The target is an anti-sigma factor antagonist from Chloroflexota.

Target sequence: MNITSHEQDDVMIVTLDGRVDSEGAIDLDLALQTALLEGHYKLILDMANVRYLNSAGLRTLADVLTQSRDHDGDLKLVSLNPKVERVFQIIGFDKFFNIYSDLDSAISAFS

Starting nanobody, numbered sequentially rather than by an antibody scheme: QVQLVETGGGLVQAGGSLRLSCAASGRTSSINHMAWFRQAPGTEREFVALISRSGTSRYADSVKGRFVISRDNDKNMAYLQMNSLKSEDTAIYYCGAITRRFIPPRRPTRIDIYWGQGTQVTVSS

Structure prediction before any mutation:
């Protein structure tokens, strides 16, 4: 899985390309823990190119959400495909996360 | 490329201490952060501790106050001092490293992550 990041104002945008499987989930966890260590508590995860997300990835997202909100931030999710969004609905995560159809909407929501 | 090798695992009694070491080799000048994760049987690999190049550290709640991460940038080493060990700390411990690279022309940062083979820590009661 490929991970890139860039900063816009005080928002960190982390872009994923690939599968959040066993290896992808631990890579994602380390990348997001690193962002939190660096003081980036306003986070956007661009998931437009994520086709699969396992239970470890879901747990990582929930943990990072909690930690970012503890510092008056958020973890916003962008461009979930229908299959991933359905998983969120089944486990109730759609009620905890702020989910957006496009990157600009998520950025604006931090303003 | 970065290669990571963990040492220092073993069997220890509950309440005891153990120190893990992680040696990095290859393109080590590009390493920004080093980390420890662990995986107990039947579980997924979980975050333990993380340290920046400047020495700022972050810990999982389950180990905070008992474990201390440190690093030696000149020797490309990371360490995990584990005190007051519990049976729940029994796991394979993996060293991780992050490198970063700007990608022209747009200049996003590419994040590359490397893992070691792991070292077993067993805490007996």
């Amino acid at each position: 899985m490929n991970i890139t990041s860039h900063e816009q104002d005080d928002v960190m945008i982390v872009t994923l390309d690939g599968r959040v499987d066993s290896e992808g989930a631990i890579d994602l966890d380390l990348a997001l823990q690193t962002a939190l260590l660096e003081g980036h508590y306003k986070l956007i995860l661009d998931m437009a190119n994520v086709r699969y997300l396992n239970s470890a990835g879901l747990r990582t997202l929930a943990d990072v959400l909690t930690q970012s909100r503890d510092h008056d931030g958020d973890l916003k999710l962008v461009s979930l495909n229908p299959k991933v969004e359905r998983v969120f609905q089944i486990i109730g995560f759609d009620k905890f996360f702020n989910i957006y159809s496009d990157l600009d909407s998520a950025i604006s929501a931090f303003s | 490329q970065v290669q990571l090798v963990e040492t220092g695992g073993g069997l220890v009694q509950a309440g005891g201490s153990l120190r893990l070491s992680c040696a990095a080799s290859g393109r080590t000048s590009s390493i920004n952060h080093m980390a420890w994760f662990r995986q107990a049987p039947g579980t997924e690999r979980e975050f333990v501790a993380l340290i920046s190049r400047s020495g700022t550290s972050r810990y999982a709640d389950s180990v905070k106050g008992r474990f201390v991460i440190s690093r030696d940038n000149d020797k490309n080493m990371a360490y995990l001092q584990m005190n007051s060990l519990k049976s729940e700390d029994t796991a394979i411990y993996y060293c991780g490293a992050i490198t970063r690279r700007f990608i022209p022309p747009r200049r996003p940062t590419r994040i590359d992550i490397y893992w070691g083979q792991g070292t077993q820590v067993t805490v007996s009661s």

No experiment stands behind these structures or binding outcomes; all are computed predictions.

## Variant 1: Gly96Ser and Ile113Leu

Both swaps lie in the binder's CDR3, where Gly96 grazes target Leu30 and Ile113 rests against target Asp27 and Leu30. With the pair in place, the target is predicted to be engaged worse than by the starting design, which remains the current lead. Ser96 and Leu113 keep those contacts, but binder Ala35 no longer packs against Leu30. The altered shapes may disturb the fit against this target helix.

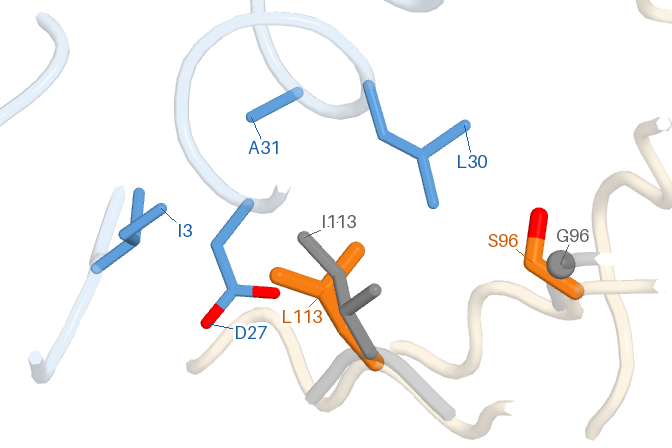
Ile113Leu and Gly96Ser, with old side chains gray, new ones orange, and target Ile3, Asp27, Leu30 and Ala31 blue. These views use one predicted model apiece and draw its polar contacts as dashes; some don't hold up in repeat predictions, and the text doesn't count them.

## Variant 2: Thr56Asn and Arg58Lys

In CDR2, Thr56 leans on target Leu37, while Arg58 hydrogen-bonds to target Gln33 and Gln67 and lies along Leu36 and Leu37. The likely effect of these swaps is that binding gets neither stronger nor weaker, so the lead stays. The nanobody docks differently, however, with Asn56 on target Ile26 and Lys58 on target Leu30, Ala31 and Thr34. The result therefore says little about either swap in the original pose.

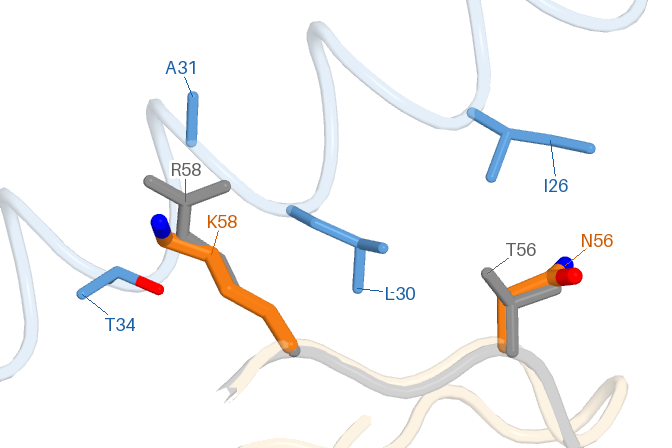
Arg58Lys and Thr56Asn near target Ile26, Leu30, Ala31 and Thr34, with the old binder laid onto the new pose.

## Variant 3: Ser57Phe and Ile113Tyr

Binder Ser57 only brushes target Leu37, whereas binder Ile113 sits against target Asp27 and Leu30. When both aromatics are introduced, the modelled complex is far weaker, and neither is kept. Phe57 remains marginal, and Tyr113 adds target Ile3 and Ala31 to its neighbours, but binder Ala35 and Thr56 lose their packing. The added bulk may gain local contact at the expense of the overall fit.

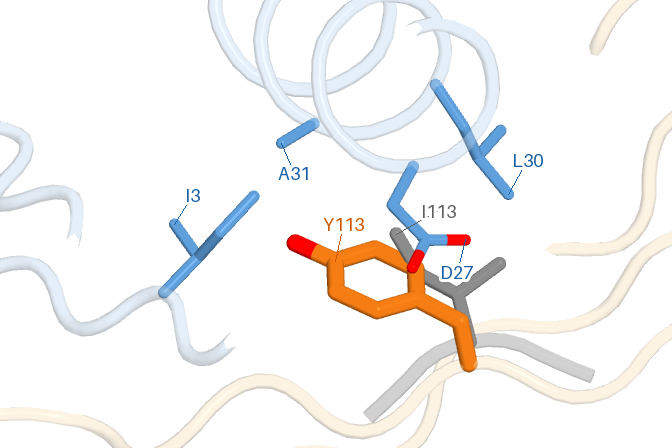
Ile113Tyr among target Ile3, Asp27, Leu30 and Ala31.

## Variant 4: Ala35Ile and Ile98Phe

Ala35 in CDR1 and Ile98 in CDR3 both contact target Leu30, and Ile98 also meets target Thr34. If both are enlarged, the nanobody is expected to bind far worse, so the lead stands. No reliable pose emerges. Crowding around Leu30 is a plausible cause, though either swap could be responsible.

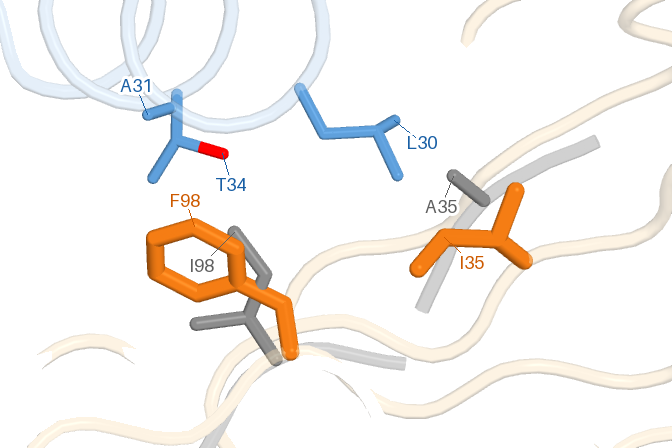
Ile98Phe and Ala35Ile with target Leu30, Ala31 and Thr34.

## Variant 5: Ile103Thr

Ile103 in CDR3 makes only glancing contact with target Thr4. In the threonine mutant, predicted binding is essentially preserved, and the lead is unchanged. Thr103 has no lasting contact with the target, which suggests that the hydrophobic side chain here contributes little.

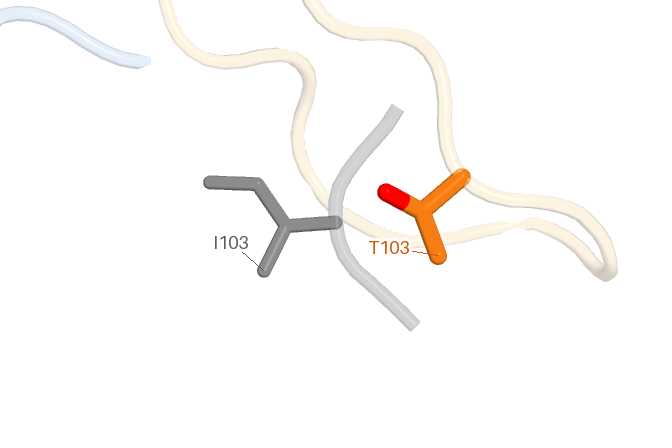
Ile103Thr, with the old binder laid onto the new pose and no target residue near enough to draw.

## Variant 6: Arg58Tyr and Thr109Ser

Binder Arg58 spans target Gln33, Leu36, Leu37 and Gln67, while Thr109 in CDR3 forms a backbone-to-backbone hydrogen bond with target Ser5. With these swaps in place, the target is predicted to be engaged about as well as by the current lead, which stays. Tyr58 retains only Gln67, through a hydrogen bond and packing, and Ser109 keeps the backbone bond. Binder Ile98 gains target Ala31 as binder Ala35 and Ile113 loosen from target Leu30, so gains and losses may roughly cancel.

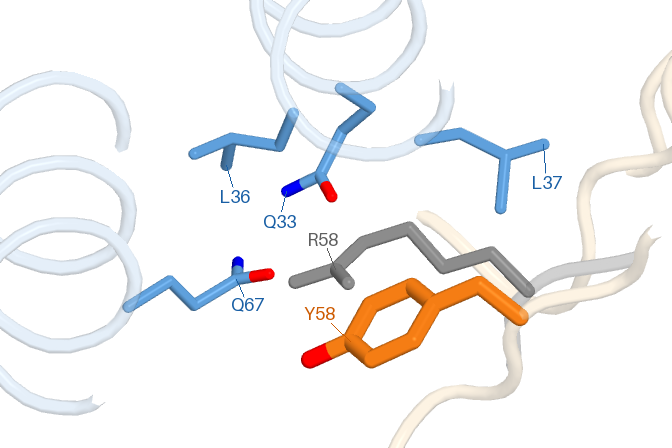
Arg58Tyr beside target Gln33, Leu36, Leu37 and Gln67.

## Variant 7: Leu50Ile and Ile98Pro

Leu50 in CDR2 nestles among target Gln33, Thr34 and Leu37, and binder Ile98 covers target Leu30 and Thr34. The likely effect of the two swaps is that binding gets far weaker, and both are dropped. The variant has no dependable placement on the target. Proline restricts the backbone and removes its amide hydrogen, so it may distort CDR3, although branching closer to the backbone at position 50 could also hurt.

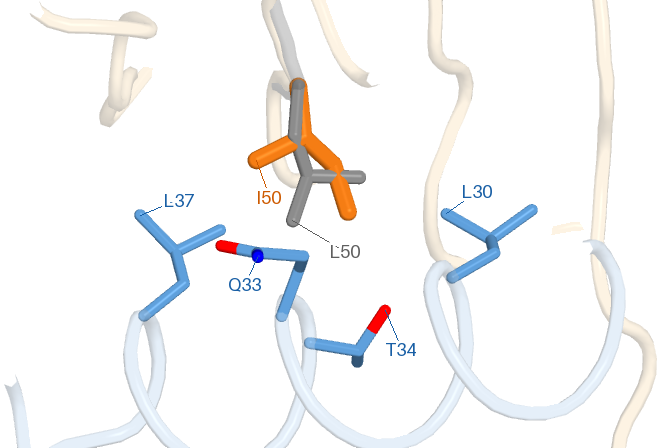
Leu50Ile, laid onto the earlier design's pose, with target Leu30, Gln33, Thr34 and Leu37.

## Variant 8: Arg110Gln

Arg110 in CDR3 hydrogen-bonds to Asn2 on the target's N-terminal strand. When glutamine is introduced, the computed complex is tighter, and this variant becomes the current lead. Gln110 keeps the Asn2 bond and adds another to the backbone of target Ile3. Its shorter, neutral amide can both donate and accept hydrogen bonds, which probably suits a strand edge.

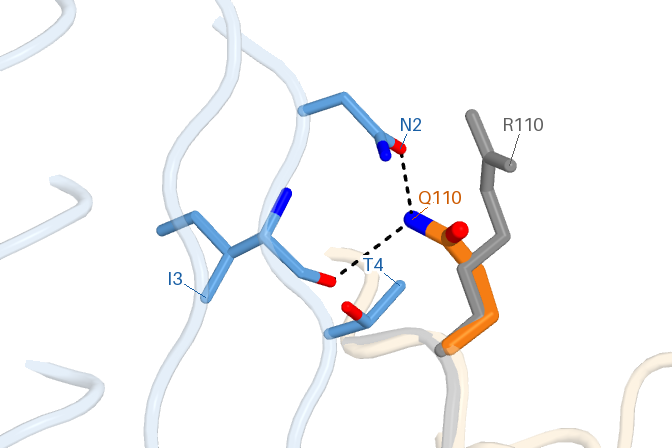
Arg110Gln alongside target Asn2, Ile3 and Thr4.

## Variant 9: Ala35Tyr and Arg58Phe

In the current lead, Ala35 just reaches target Leu30, and Arg58 still bonds to target Gln33 and Gln67 while covering Leu36 and Leu37. If both swaps are made, the nanobody is expected to bind far worse, so neither is retained. No convincing pose is found. Phenylalanine cannot make arginine's hydrogen bonds, but an aromatic at 58 is tolerated in variant 6, so suspicion falls more on the bulk of Tyr35.

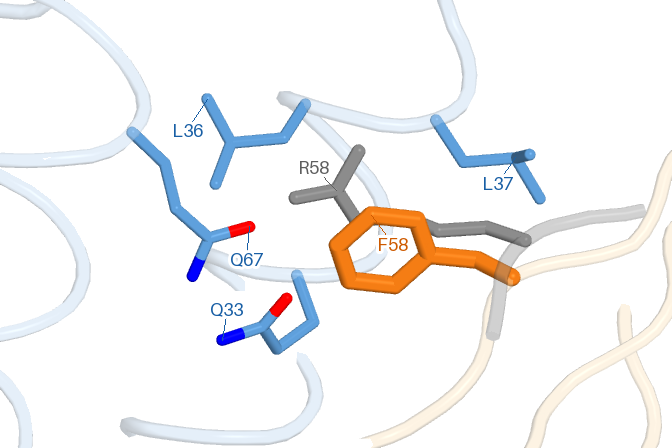
Arg58Phe with target Gln33, Leu36, Leu37 and Gln67.

## Variant 10: Ser57Arg and Gly96Lys

Binder Ser57 and Gly96 lightly touch target Leu37 and Leu30, respectively. In the double mutant, predicted binding is greatly diminished, and the lead holds. The pose is too uncertain to assign contacts. One possibility is that a long, charged lysine cannot fit where glycine lies beside hydrophobic Leu30: light contact need not mean spare room.

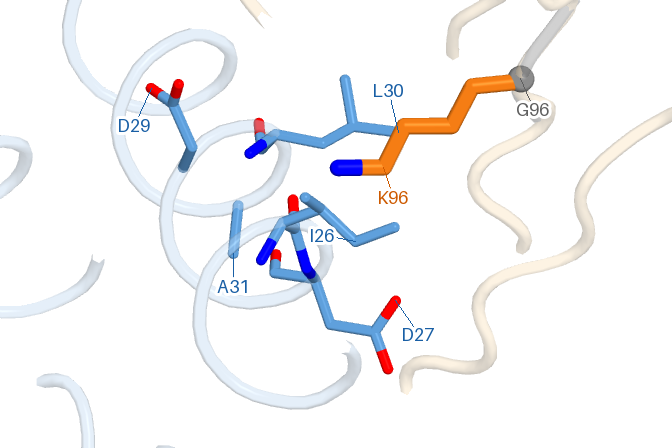
Gly96Lys, laid onto the earlier design's pose, with target Ile26, Asp27, Asp29, Leu30 and Ala31.

## Variant 11: Ser30Asn and Thr109Ile

Ser30 in CDR1 has no persistent target contact, and binder Thr109 pairs through its backbone with target Ser5. With these swaps in place, the target is predicted to be engaged better than by the current lead, and both are carried forward. Asn30 still lacks a steady partner, Ile109 keeps the backbone bond, and binder Ile113 loses its packing against target Leu30. These contacts do not explain the gain, and neither swap can be credited alone.

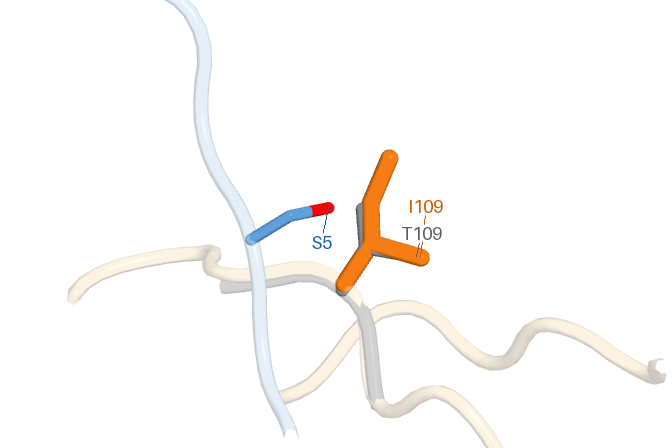
Thr109Ile next to target Ser5.

## Variant 12: Ile111Thr and Ile113Pro

Ile111 in CDR3 holds target Ile3 through both packing and a backbone hydrogen bond, while binder Ile113 meets target Asp27. The likely effect of the swaps is that binding gets far weaker, and they are discarded. The pose changes, leaving Thr111 without a stable contact and Pro113 against target Leu37. A polar side chain at 111, a constrained backbone at 113, or both may undo the strand pairing.

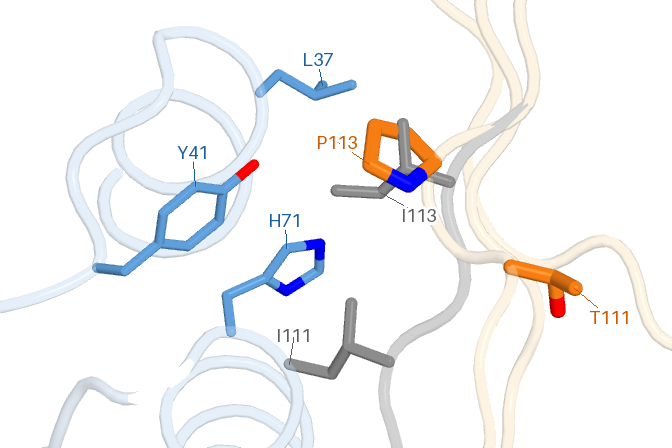
Ile113Pro and Ile111Thr with target Leu37, Tyr41 and His71, the old binder laid onto the new pose.

## Variant 13: Thr56Ser

Binder Thr56 rests on target Leu37. When serine is introduced, the modelled complex is about as tight as before, and the lead keeps threonine. Lacking the methyl group, Ser56 only skims Leu37, so this bit of packing appears dispensable.

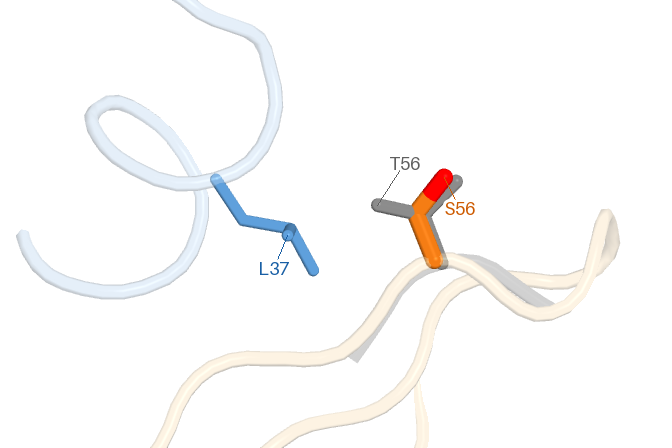
Thr56Ser beside target Leu37.

## Variant 14: Leu50Phe

Binder Leu50 fits against the target helix at Gln33, Thr34 and Leu37. If this swap is made, the nanobody is expected to bind far worse, so leucine stays. Phe50 trades Gln33 for target Leu30, while binder Ala35 and Phe47 lose their packing against Leu30 and Gln33, respectively. A new hydrogen bond from binder His33 to target Glu38 does not compensate. The ring is probably too large to let its neighbours settle against the helix.

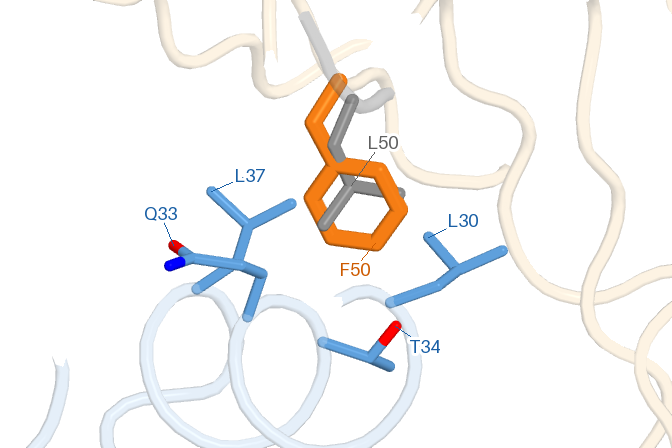
Leu50Phe against target Leu30, Gln33, Thr34 and Leu37.

## Variant 15: Ile113Leu

This swap from variant 1 returns alone, in a lead where Ile113 contacts target Asp27. In the mutant, predicted binding is diminished, and isoleucine is retained. Leu113 reaches both Asp27 and target Leu30, while binder Ala35 loses its packing there. That loss also occurs harmlessly in variant 6, so it is an incomplete explanation. Isoleucine's beta-branching may better support the local backbone shape.

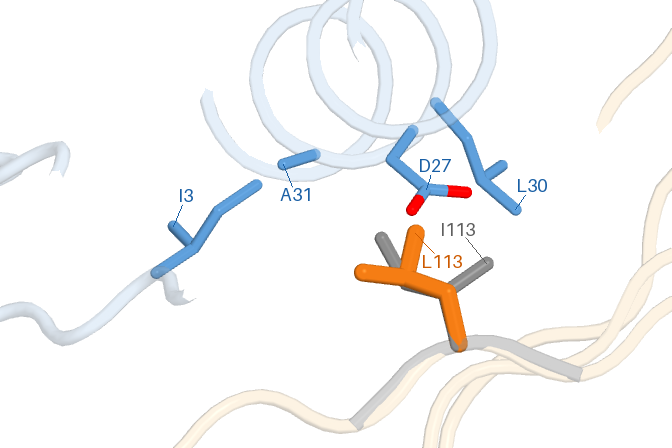
Ile113Leu among target Ile3, Asp27, Leu30 and Ala31.

## Variant 16: Arg58Lys and Ile98Val

Binder Arg58 bonds to target Gln33 and Gln67 and lies across Leu36 and Leu37, and binder Ile98 meets target Leu30 and Thr34. With both swaps in place, the target is predicted to be engaged better, making this the current lead. Lys58 and Val98 preserve all those contacts, and binder Ile113 regains Leu30. Slightly smaller side chains of similar chemistry may let the helix sit more snugly, though their contributions cannot be separated.

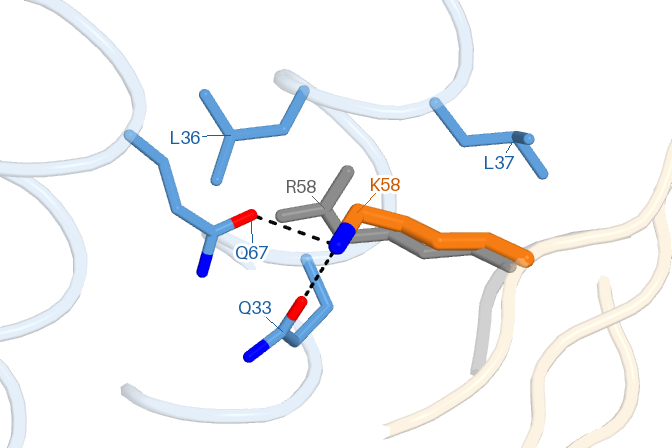
Arg58Lys with target Gln33, Leu36, Leu37 and Gln67.

## Variant 17: Arg100Phe and Ile109Phe

Arg100 in CDR3 forms a salt bridge with target Glu38, and binder Ile109 pairs with the backbone of target Ser5. The likely effect of the swaps is that binding gets far weaker, so the lead is unchanged. Phe109 keeps the backbone bond, but Phe100 gives up the salt bridge and merely grazes target Thr34. Binder Phe37 also loses target Ile26, and binder Lys58 its bond to target Gln33. The missing charge pair is a plausible cause, though it is not tested alone.

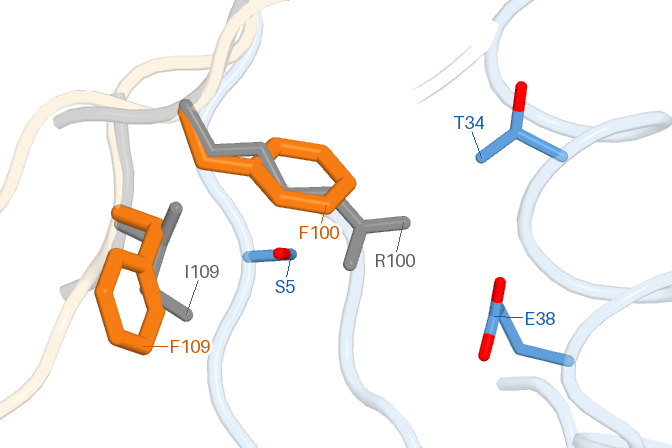
Ile109Phe and Arg100Phe with target Ser5, Thr34 and Glu38.

## What this target wants

The overall best design is variant 16, which carries Ser30Asn, Arg58Lys, Ile98Val, Thr109Ile and Arg110Gln and is predicted to bind far better than the start, in a confidently modelled pose.

Final sequence: QVQLVETGGGLVQAGGSLRLSCAASGRTSNINHMAWFRQAPGTEREFVALISRSGTSKYADSVKGRFVISRDNDKNMAYLQMNSLKSEDTAIYYCGAVTRRFIPPRRPIQIDIYWGQGTQVTVSS

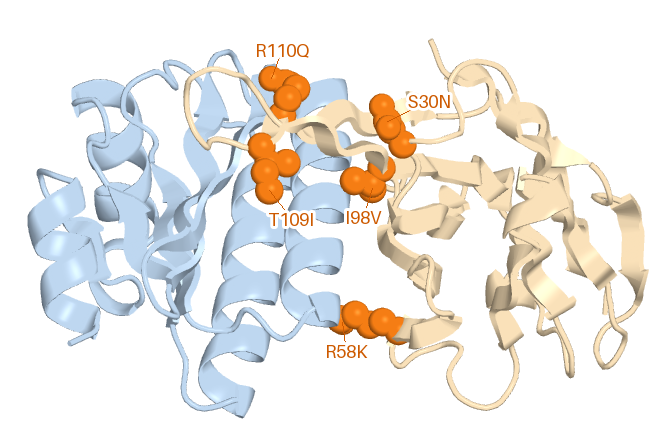
The whole final complex, with the target pale blue, the binder pale orange and side chains that differ from the start as orange spheres.

The predictions favor a close-fitting, largely hydrophobic surface against the target helix from Ile26 to Leu37. On the binder, that means small residues at 35 and 96, leucine at 50, a compact aliphatic residue such as valine at 98, and isoleucine at 113. Framework Phe37, Arg45, Phe47 and Trp115 complete this surface, although no swap tests them.

Along the target's N-terminal strand, they favor backbone pairing through binder positions 109 and 111, both isoleucine in the best design, with glutamine between them bonding to target Asn2. The favored design also offers polar partners elsewhere: binder Lys58 for target Gln33 and Gln67, and binder Arg100 for target Glu38. Binder positions 56 and 103 appear more forgiving.

The predictions argue against extra bulk facing the helix, most clearly at binder position 50, and against leucine at 113. Paired swaps also cast doubt on large residues at 35, 96, 98 and 113, proline at 98 or 113, a polar residue at 111, and removal of the charge at 100.